# A minibinder against flavodoxin, mutation by mutation

The starting design was a helical minibinder of 69 residues that had no reliably predicted position on its target, a flavodoxin from Bacillales. All structures and binding effects described here came from computational prediction, not from laboratory measurement.

Target sequence: MALMSYKKNIAIIYASITGNTKELAEIIESEFRKLSIYPVIYQANLFPIERLGTFDAVIVGTYTWGNGTLPREILPVYNGFETQDVSEVVTGVIGTGDSFYPHFCGAVDEFRDMLFVQSRLAATLKVELKPQMADLPRCKRFVESILRCVEKVKK

Starting binder sequence: SEERRRLRAEAARLLRSPEFQRAAARAKREGRSAKPYAREIVRESGQPELLPFALLHARILDSDVVSGE

Predicted starting complex, target first:
């Protein structure tokens, strides 16, 4: 009941090709739900870009395309952050990749650097391939970092 | 504010230098913070106003985990 006096408007926006990034996004959602916070998950191509600035926090989930670059599906979200006033939005970046290739999770790094400039970047999380039980403590810390930053902005 | 955003952009640009990136990667492999290297590159730039933003960026880099254990 005490937590119902304030609702946090949080979006998780992801692009996924093999399902690994989608699974990571769902784990992050589950960690929020354990704290009675209910983010909305969007596939990147279905997200209404003009609404980025209306959220308390936005978490971007991306995989890495060849040569360490951003996949096409996430580019509208990237461009939205570059062009809209999101200076007070708390952000985080999650992603999956394969450490066999150069530029492991390079898309996460690229989003991180842009969001650091454009927004209130709170945390990043890189997971190799399919998320495992061993990744859960990092997922929990990621969620806690996001929420701590949201509380600071609101005060 | 516009000034805060400008300072963040400059700090991020400094920390993208190849020299900083190599030092930060070594520090991460050794379990050390990137912050001392962020302090050094800001000092060399002659722009002390960037220091809080460079340290914030380095803190985020320190928390970034490449793989689960």
């Amino acid at each position: 009941m005490a937590l119902m006096s304030y609702k946090k408007n949080i979006a998780i926006i992801y692009a996924s090709i093999t399902g690994n990034t989608k699974e990571l996004a769902e784990i992050i959602e589950s960690e929020f739900r354990k704290l009675s916070i209910y983010p909305v998950i969007y596939q990147a191509n279905l997200f209404p870009i003009e609404r980025l600035g209306t959220f308390d926090a936005v978490i971007v989930g991306t995989y890495t395309w060849g040569n360490g670059t951003l996949p096409r599906e996430i580019l509208p979200v990237y461009n939205g952050f570059e062009t809209q006033d999101v200076s007070e939005v708390v952000t985080g970046v999650i992603g999956t990749g394969d450490s066999f290739y150069p530029h492991f999770c390079g898309a996460v790094d690229e989003f991180r650097d842009m969001l650091f400039v454009q927004s209130r970047l709170a945390a990043t999380l890189k997971v190799e391939l399919k998320p495992q039980m061993a990744d859960l403590p990092r997922c929990k810390r990621f969620v806690e970092s996001i929420l701590r930053c949201v509380e600071k902005v609101k005060k | 504010s516009e000034e805060r955003r400008r300072l963040r952009a400059e700090a991020a640009r400094l920390l993208r230098s190849p020299e900083f990136q190599r030092a930060a990667a070594r520090a991460k492999r050794e379990g050390r913070s990137a912050k001392p290297y962020a302090r050094e590159i800001v000092r060399e730039s002659g722009q002390p106003e960037l220091l809080p933003f460079a340290l914030l960026h380095a803190r985020i880099l320190d928390s970034d985990v490449v793989s689960g254990e």

Each candidate was made from the running best and compared with it, and its mutations were carried forward only if it replaced that design. Residues numbered up to 69 below belong to the binder, and all higher numbers to the target.

## 1. R8E/S67E

Glutamate replaced Arg8 in the binder's first helix and Ser67 in its C-terminal tail, neither of which had assignable contacts. The pair was predicted to destabilize binding. This candidate also lacked a dependable pose, leaving no structural explanation.

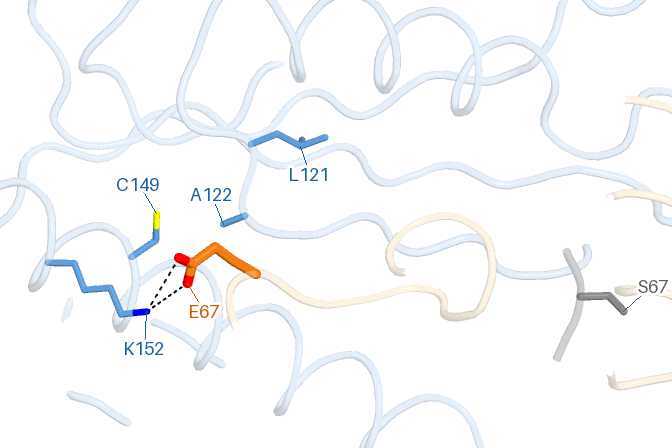
S67E near target Leu121, Ala122, Cys149 and Lys152, with the old binder laid onto the new pose, the old side chain gray, the new one orange and target residues blue. The close-ups each come from a single predicted structure, whose polar contacts are dashed; the text counts only contacts that most of the models share.

## 2. V66A

Val66, a tail residue with no established partner, was shortened to alanine. The computed effect on binding was neutral, and the binder's placement remained uncertain.

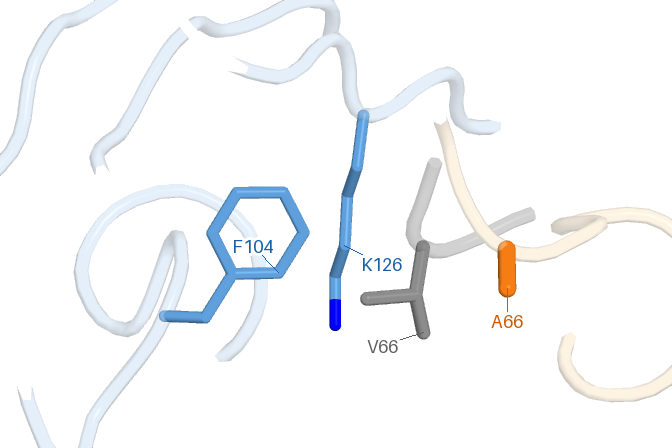
V66A with target Phe104 and Lys126.

## 3. I60F

Ile60 in the fourth helix, likewise without defined contacts, became phenylalanine. The binder was predicted to bind better, and this candidate became the running best. A well-defined pose appeared, with Phe60 against target Arg112, Leu121, Ala122, Ala123 and Thr124. The broad ring probably covered this patch between a target helix and strand better than branched isoleucine could.

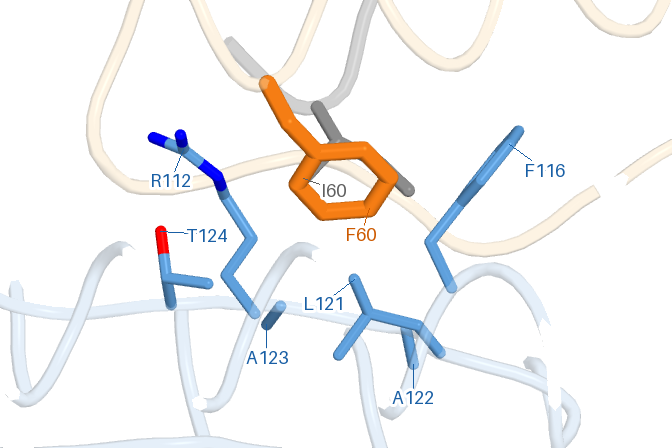
I60F with target Arg112, Phe116 and Leu121 through Thr124.

## 4. F60E

Phe60, resting on target Arg112 and Leu121 through Thr124, was exchanged for glutamate. Introducing F60E sharply lowered the predicted affinity, and the pose became unreliable. Despite the nearby arginine, a carboxylate was probably costly to strip of water on this largely nonpolar patch.

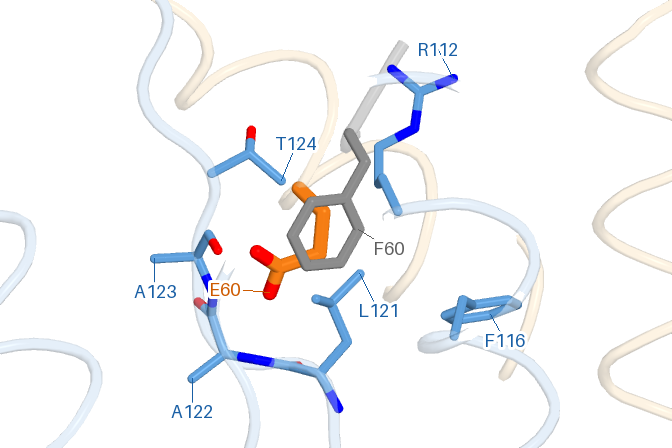
F60E with target Arg112, Phe116 and Leu121 through Thr124.

## 5. S1N/R8I

Before these mutations, Ser1 grazed target Glu88, while Arg8 lay against Phe116 and hydrogen-bonded to the backbone of Phe116 and Ser119. In the model, S1N/R8I seemed to hurt binding severely. No trustworthy pose remained. An isoleucine side chain cannot donate hydrogen bonds, a plausible cause, although S1N may have contributed.

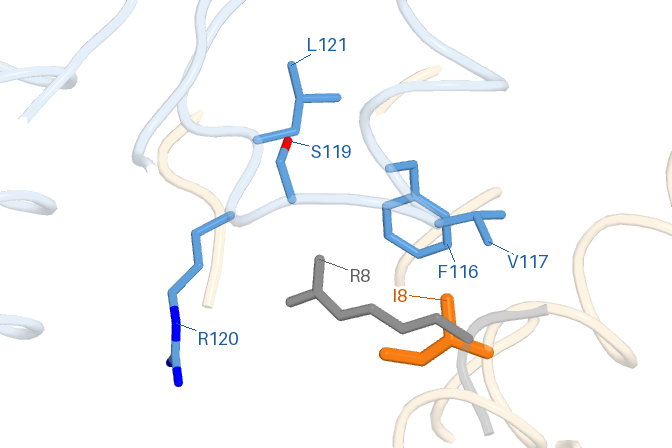
R8I with target Phe116, Val117 and Ser119 through Leu121.

## 6. H57F/V66I

His57 in the fourth helix hydrogen-bonded to target Asp113 and leaned on Phe116, while Val66 skimmed Ala122, Ala123 and Ser145. The computed verdict on H57F/V66I was neutral.

Phe57 packed against Asp113 and Phe116, Ile66 brushed Arg141 and Ser145, and binder Arg16 gained contact with Asp113. In the tail, however, Val65 lost its packing against Arg141, and Ser67 and Glu69 lost hydrogen bonds to Arg148 and Lys152, respectively. Gains and losses may have cancelled.

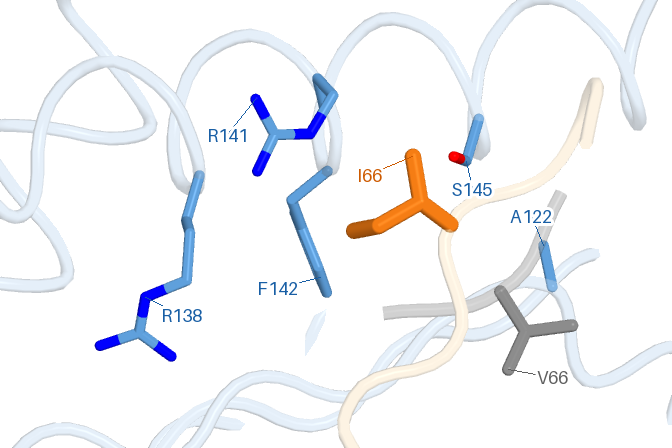
V66I with target Ala122, Arg138, Arg141, Phe142 and Ser145.

## 7. H57F/F60R

His57, the partner of target Asp113 and Phe116, again became phenylalanine, while arginine displaced Phe60 from its patch around Leu121. The prediction was strongly unfavorable, and the binder could no longer be placed with confidence. Because H57F had been tolerated alongside V66I, suspicion fell on F60R, which would put a positive charge on nonpolar surface beside target Arg112.

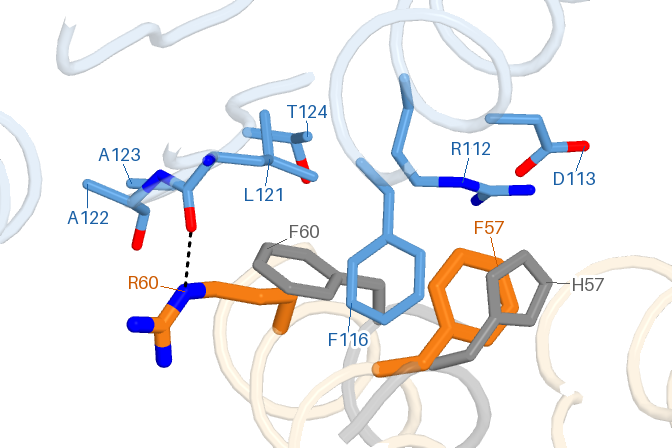
H57F/F60R with target Arg112, Asp113, Phe116 and Leu121 through Thr124.

## 8. R8V

Arg8, which reached the backbone of target Phe116 and Ser119, was mutated alone to valine. The binder was expected to bind worse, and its pose became uncertain. This isolated change supported a role for the long arginine side chain, whose guanidinium group can donate hydrogen bonds to carbonyls exposed at the end of a helix.

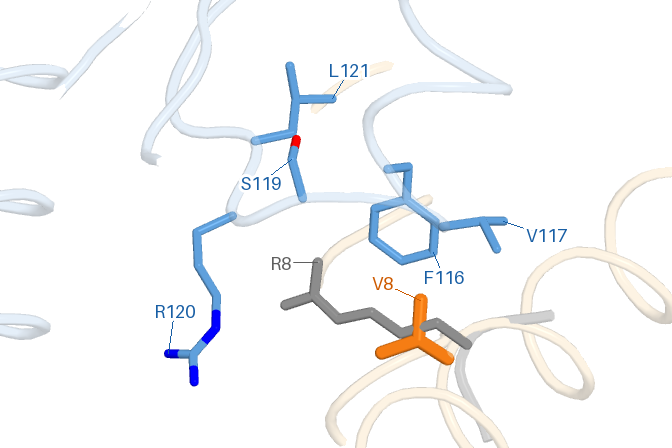
R8V with target Phe116, Val117 and Ser119 through Leu121.

## 9. L56G

Leu56 in the fourth helix sat against target Phe116. Introducing glycine lowered the predicted affinity. Gly56 scarcely reached the ring, and although Arg8 gained contact with Val117, it lost its hydrogen bond to Phe116, while Phe60 parted from Thr124. Lost nonpolar packing and a more flexible helix were both plausible causes.

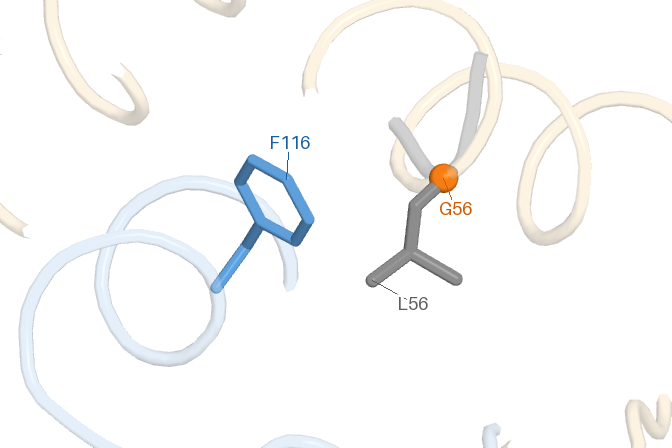
L56G with target Phe116.

## 10. F60M

Methionine replaced the Phe60 ring that met target Arg112 and Leu121 through Thr124. The change appeared to hurt modelled binding and left no dependable pose. Hydrophobicity alone seemed insufficient here, perhaps because a flexible chain could not reproduce a flat, rigid surface.

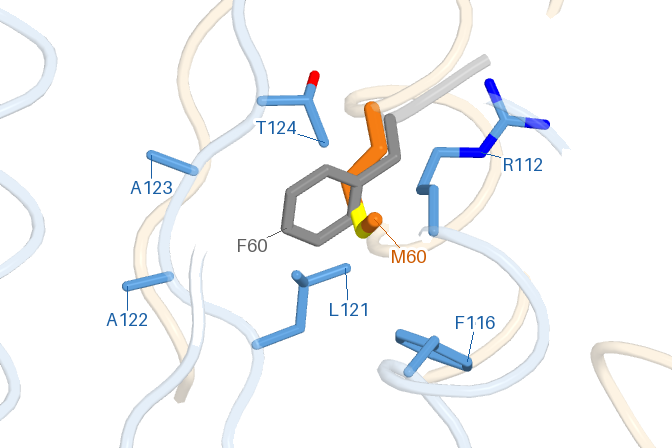
F60M with target Arg112, Phe116 and Leu121 through Thr124.

## 11. L51E

Leu51 lay in the fourth helix without any persistent target contact. Its mutation to glutamate was predicted to be neutral for binding. Glu51 found no regular partner either, which probably explained why so different a side chain was tolerated.

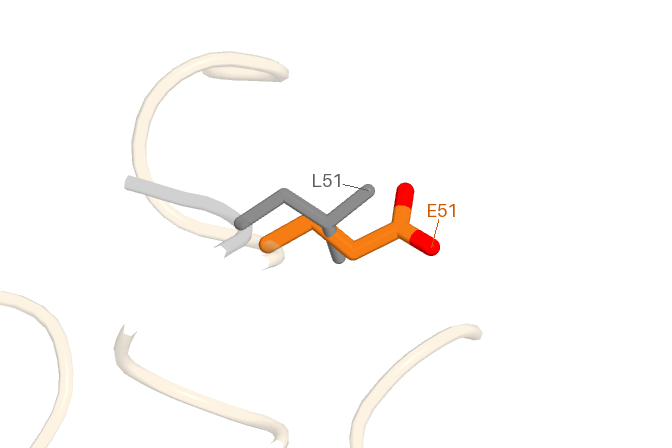
L51E, with no target residue near enough to be drawn.

## 12. R16K/F53A

Arg16 in the first helix had no consistent partner, and Phe53 in the fourth only grazed target Phe116. R16K/F53A received a favorable prediction and became the running best, retaining I60F.

Lys16 lightly touched Asp113, Ala53 stayed at the fringe of Phe116, and Phe60 lost contact with Thr124. These small shifts did not explain the gain, and neither mutation could be credited alone.

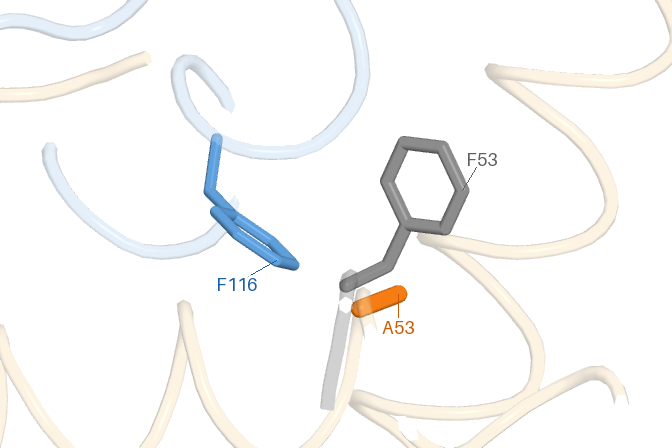
F53A with target Phe116.

## 13. R8V/D64V

Valine replaced both Arg8, which packed against target Phe116 and bonded to its backbone, and Asp64 in the tail. Asp64 had formed a salt bridge with Arg138 and backbone-mediated hydrogen bonds with Thr124, Leu125 and Lys126. The binder ended up far worse in predicted binding, with no reliable pose. R8V alone had cost less, suggesting that the aspartate mattered too, though that comparison involved an earlier running best.

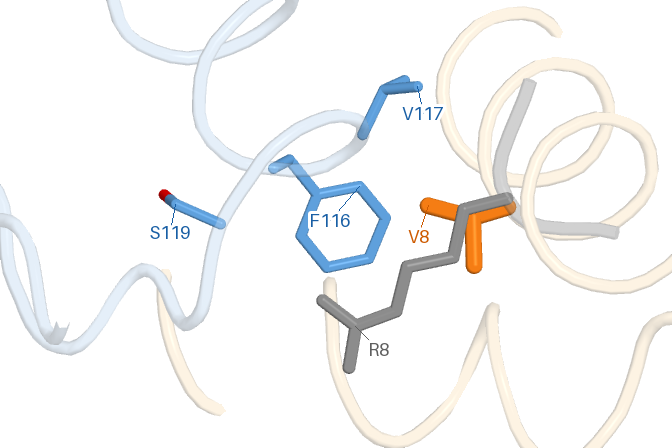
R8V with target Phe116, Val117 and Ser119.

## 14. R5N/L56R

Arg5 in the first helix rested on target Val117, and Leu56 on Phe116. Introducing R5N/L56R greatly reduced the computed affinity. Asn5 only brushed Val117 and Gln118, Arg56 still met Phe116, and Ser67 lost its hydrogen bond to Arg148. Poorer coverage of Val117, a charge amid nonpolar packing, or both could have been responsible.

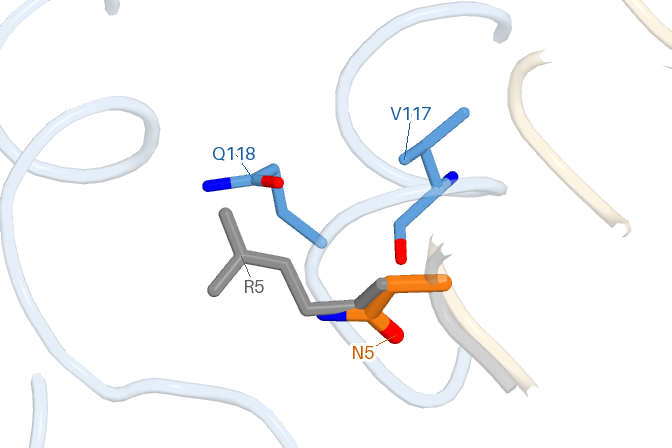
R5N with target Val117 and Gln118.

## 15. S67D

Ser67, hydrogen-bonded to target Arg148, became aspartate. This seemed not to matter for predicted binding. Asp67 formed a salt bridge with Arg148 and a hydrogen bond with Ser145, but on a presumably mobile tail these may only have repaid the cost of displacing water.

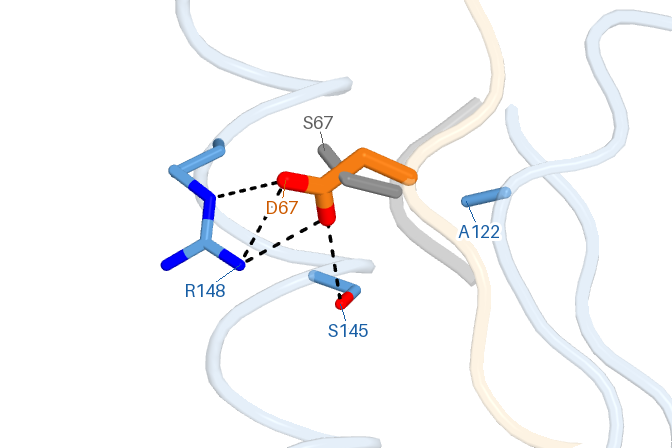
S67D with target Ala122, Ser145 and Arg148.

## 16. F60M

Methionine was tried again at Phe60, which now contacted target Arg112, Phe116 and Leu121 through Ala123. The mutation was computed to destabilize binding. This time a pose survived, and binder Arg4 gained a hydrogen bond to the Ser119 backbone, but Met60 packed against only Phe116 and Leu121. The smaller footprint again suggested that the ring's breadth mattered.

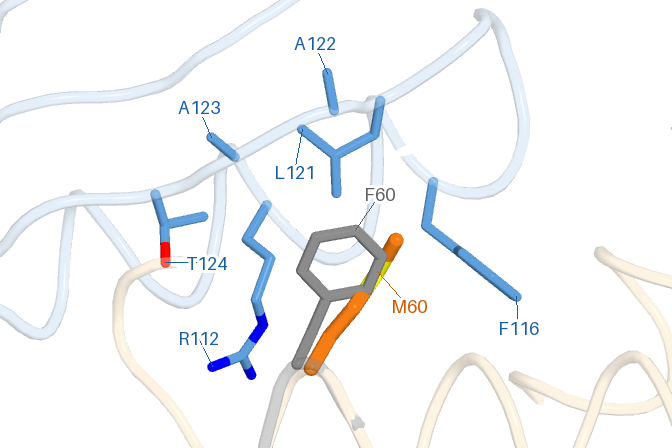
F60M with target Arg112, Phe116 and Leu121 through Thr124.

## 17. A53H/H57F

Ala53 made marginal contact with target Phe116, while His57 lay against that ring and hydrogen-bonded to Asp113. The modelled effect of A53H/H57F was favorable, and both mutations entered the running best.

His53 remained marginal, and Phe57 packed against Asp113 and Phe116 without the hydrogen bond. A less polar ring may have suited Phe116, but H57F had brought no net gain alongside V66I, so its share of the credit was unresolved.

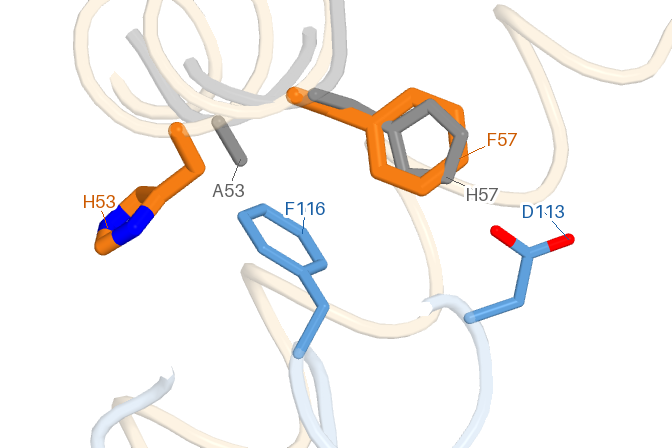
A53H/H57F with target Asp113 and Phe116.

## 18. A9L/V66N

Ala9 in the first helix sat against target Val117, and Val66 skimmed Ala122, Ala123 and Ser145. With A9L/V66N, the binder was predicted to bind worse. Leu9 kept the Val117 contact, Asn66 grazed Thr124 and Ser145, and Arg5 gained a hydrogen bond to Gln118. These contacts offered no clear reason for the decline.

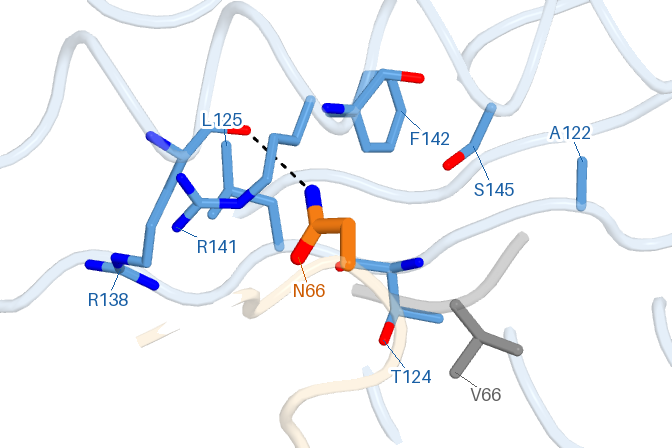
V66N with target Ala122, Thr124, Leu125, Arg138, Arg141, Phe142 and Ser145.

## 19. A12L

Ala12 in the first helix lay against target Phe116. Introducing leucine raised the predicted affinity, making this candidate the running best. Leu12 spanned Asp113 and Val117, one turn apart on the target helix, while Phe60 traded its Phe116 contact for Thr124. The larger side chain probably filled space between the helices that alanine had left open.

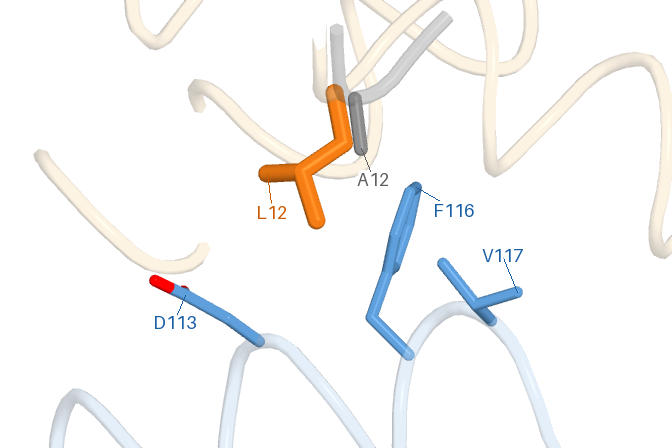
A12L with target Asp113, Phe116 and Val117.

## The resulting design

Candidate 19 was the overall best. It differed from the start by A12L/R16K/F53H/H57F/I60F, ranked far above it in predicted binding, and had a confidently modelled interface.

Final binder sequence: SEERRRLRAEALRLLKSPEFQRAAARAKREGRSAKPYAREIVRESGQPELLPHALLFARFLDSDVVSGE

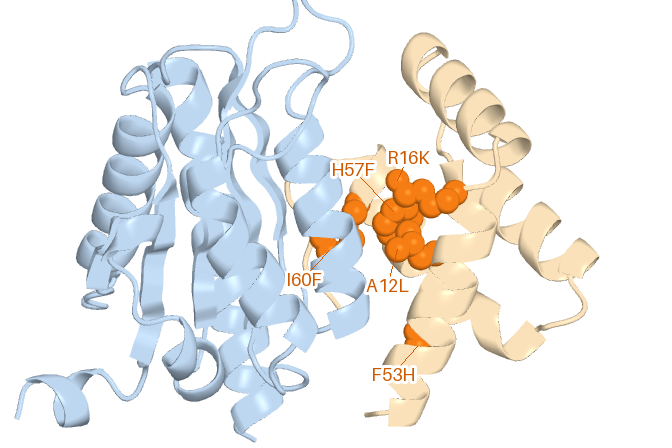
The whole final complex, with the target pale blue, the binder pale orange and side chains that differ from the start as orange spheres.

## What this target wants from a binder

The predictions favored nonpolar packing around target Phe116 and Val117 and along Leu121 through Thr124. The clearest preference was for phenylalanine at binder position 60, where it outranked isoleucine, methionine and, by a wide margin, glutamate. Leu56 and Phe57 covered Phe116 from the fourth helix, while Ala9 and Leu12 met Val117 from the first, with leucine preferred over alanine at position 12.

Polar contacts surrounded this core in the favored design. Arg8 bonded to the Phe116 backbone, and Arg4, Lys16 and Asp64 formed salt bridges with target Glu88, Asp113 and Arg138, respectively. The tail ran along the target strand, pairing the backbones of Asp64, Val65 and Gly68 with those of Leu125, Thr124 and Ala122. Single mutations at positions 51, 66 and 67 made little predicted difference, even when one added a salt bridge.

The predictions argued against placing charge at position 60, removing the Leu56 side chain or giving up the long hydrogen-bond donor at position 8. On the weaker evidence of paired mutations, they also favored keeping Arg5, Asp64 and a small residue at position 9, and avoiding charge at position 56.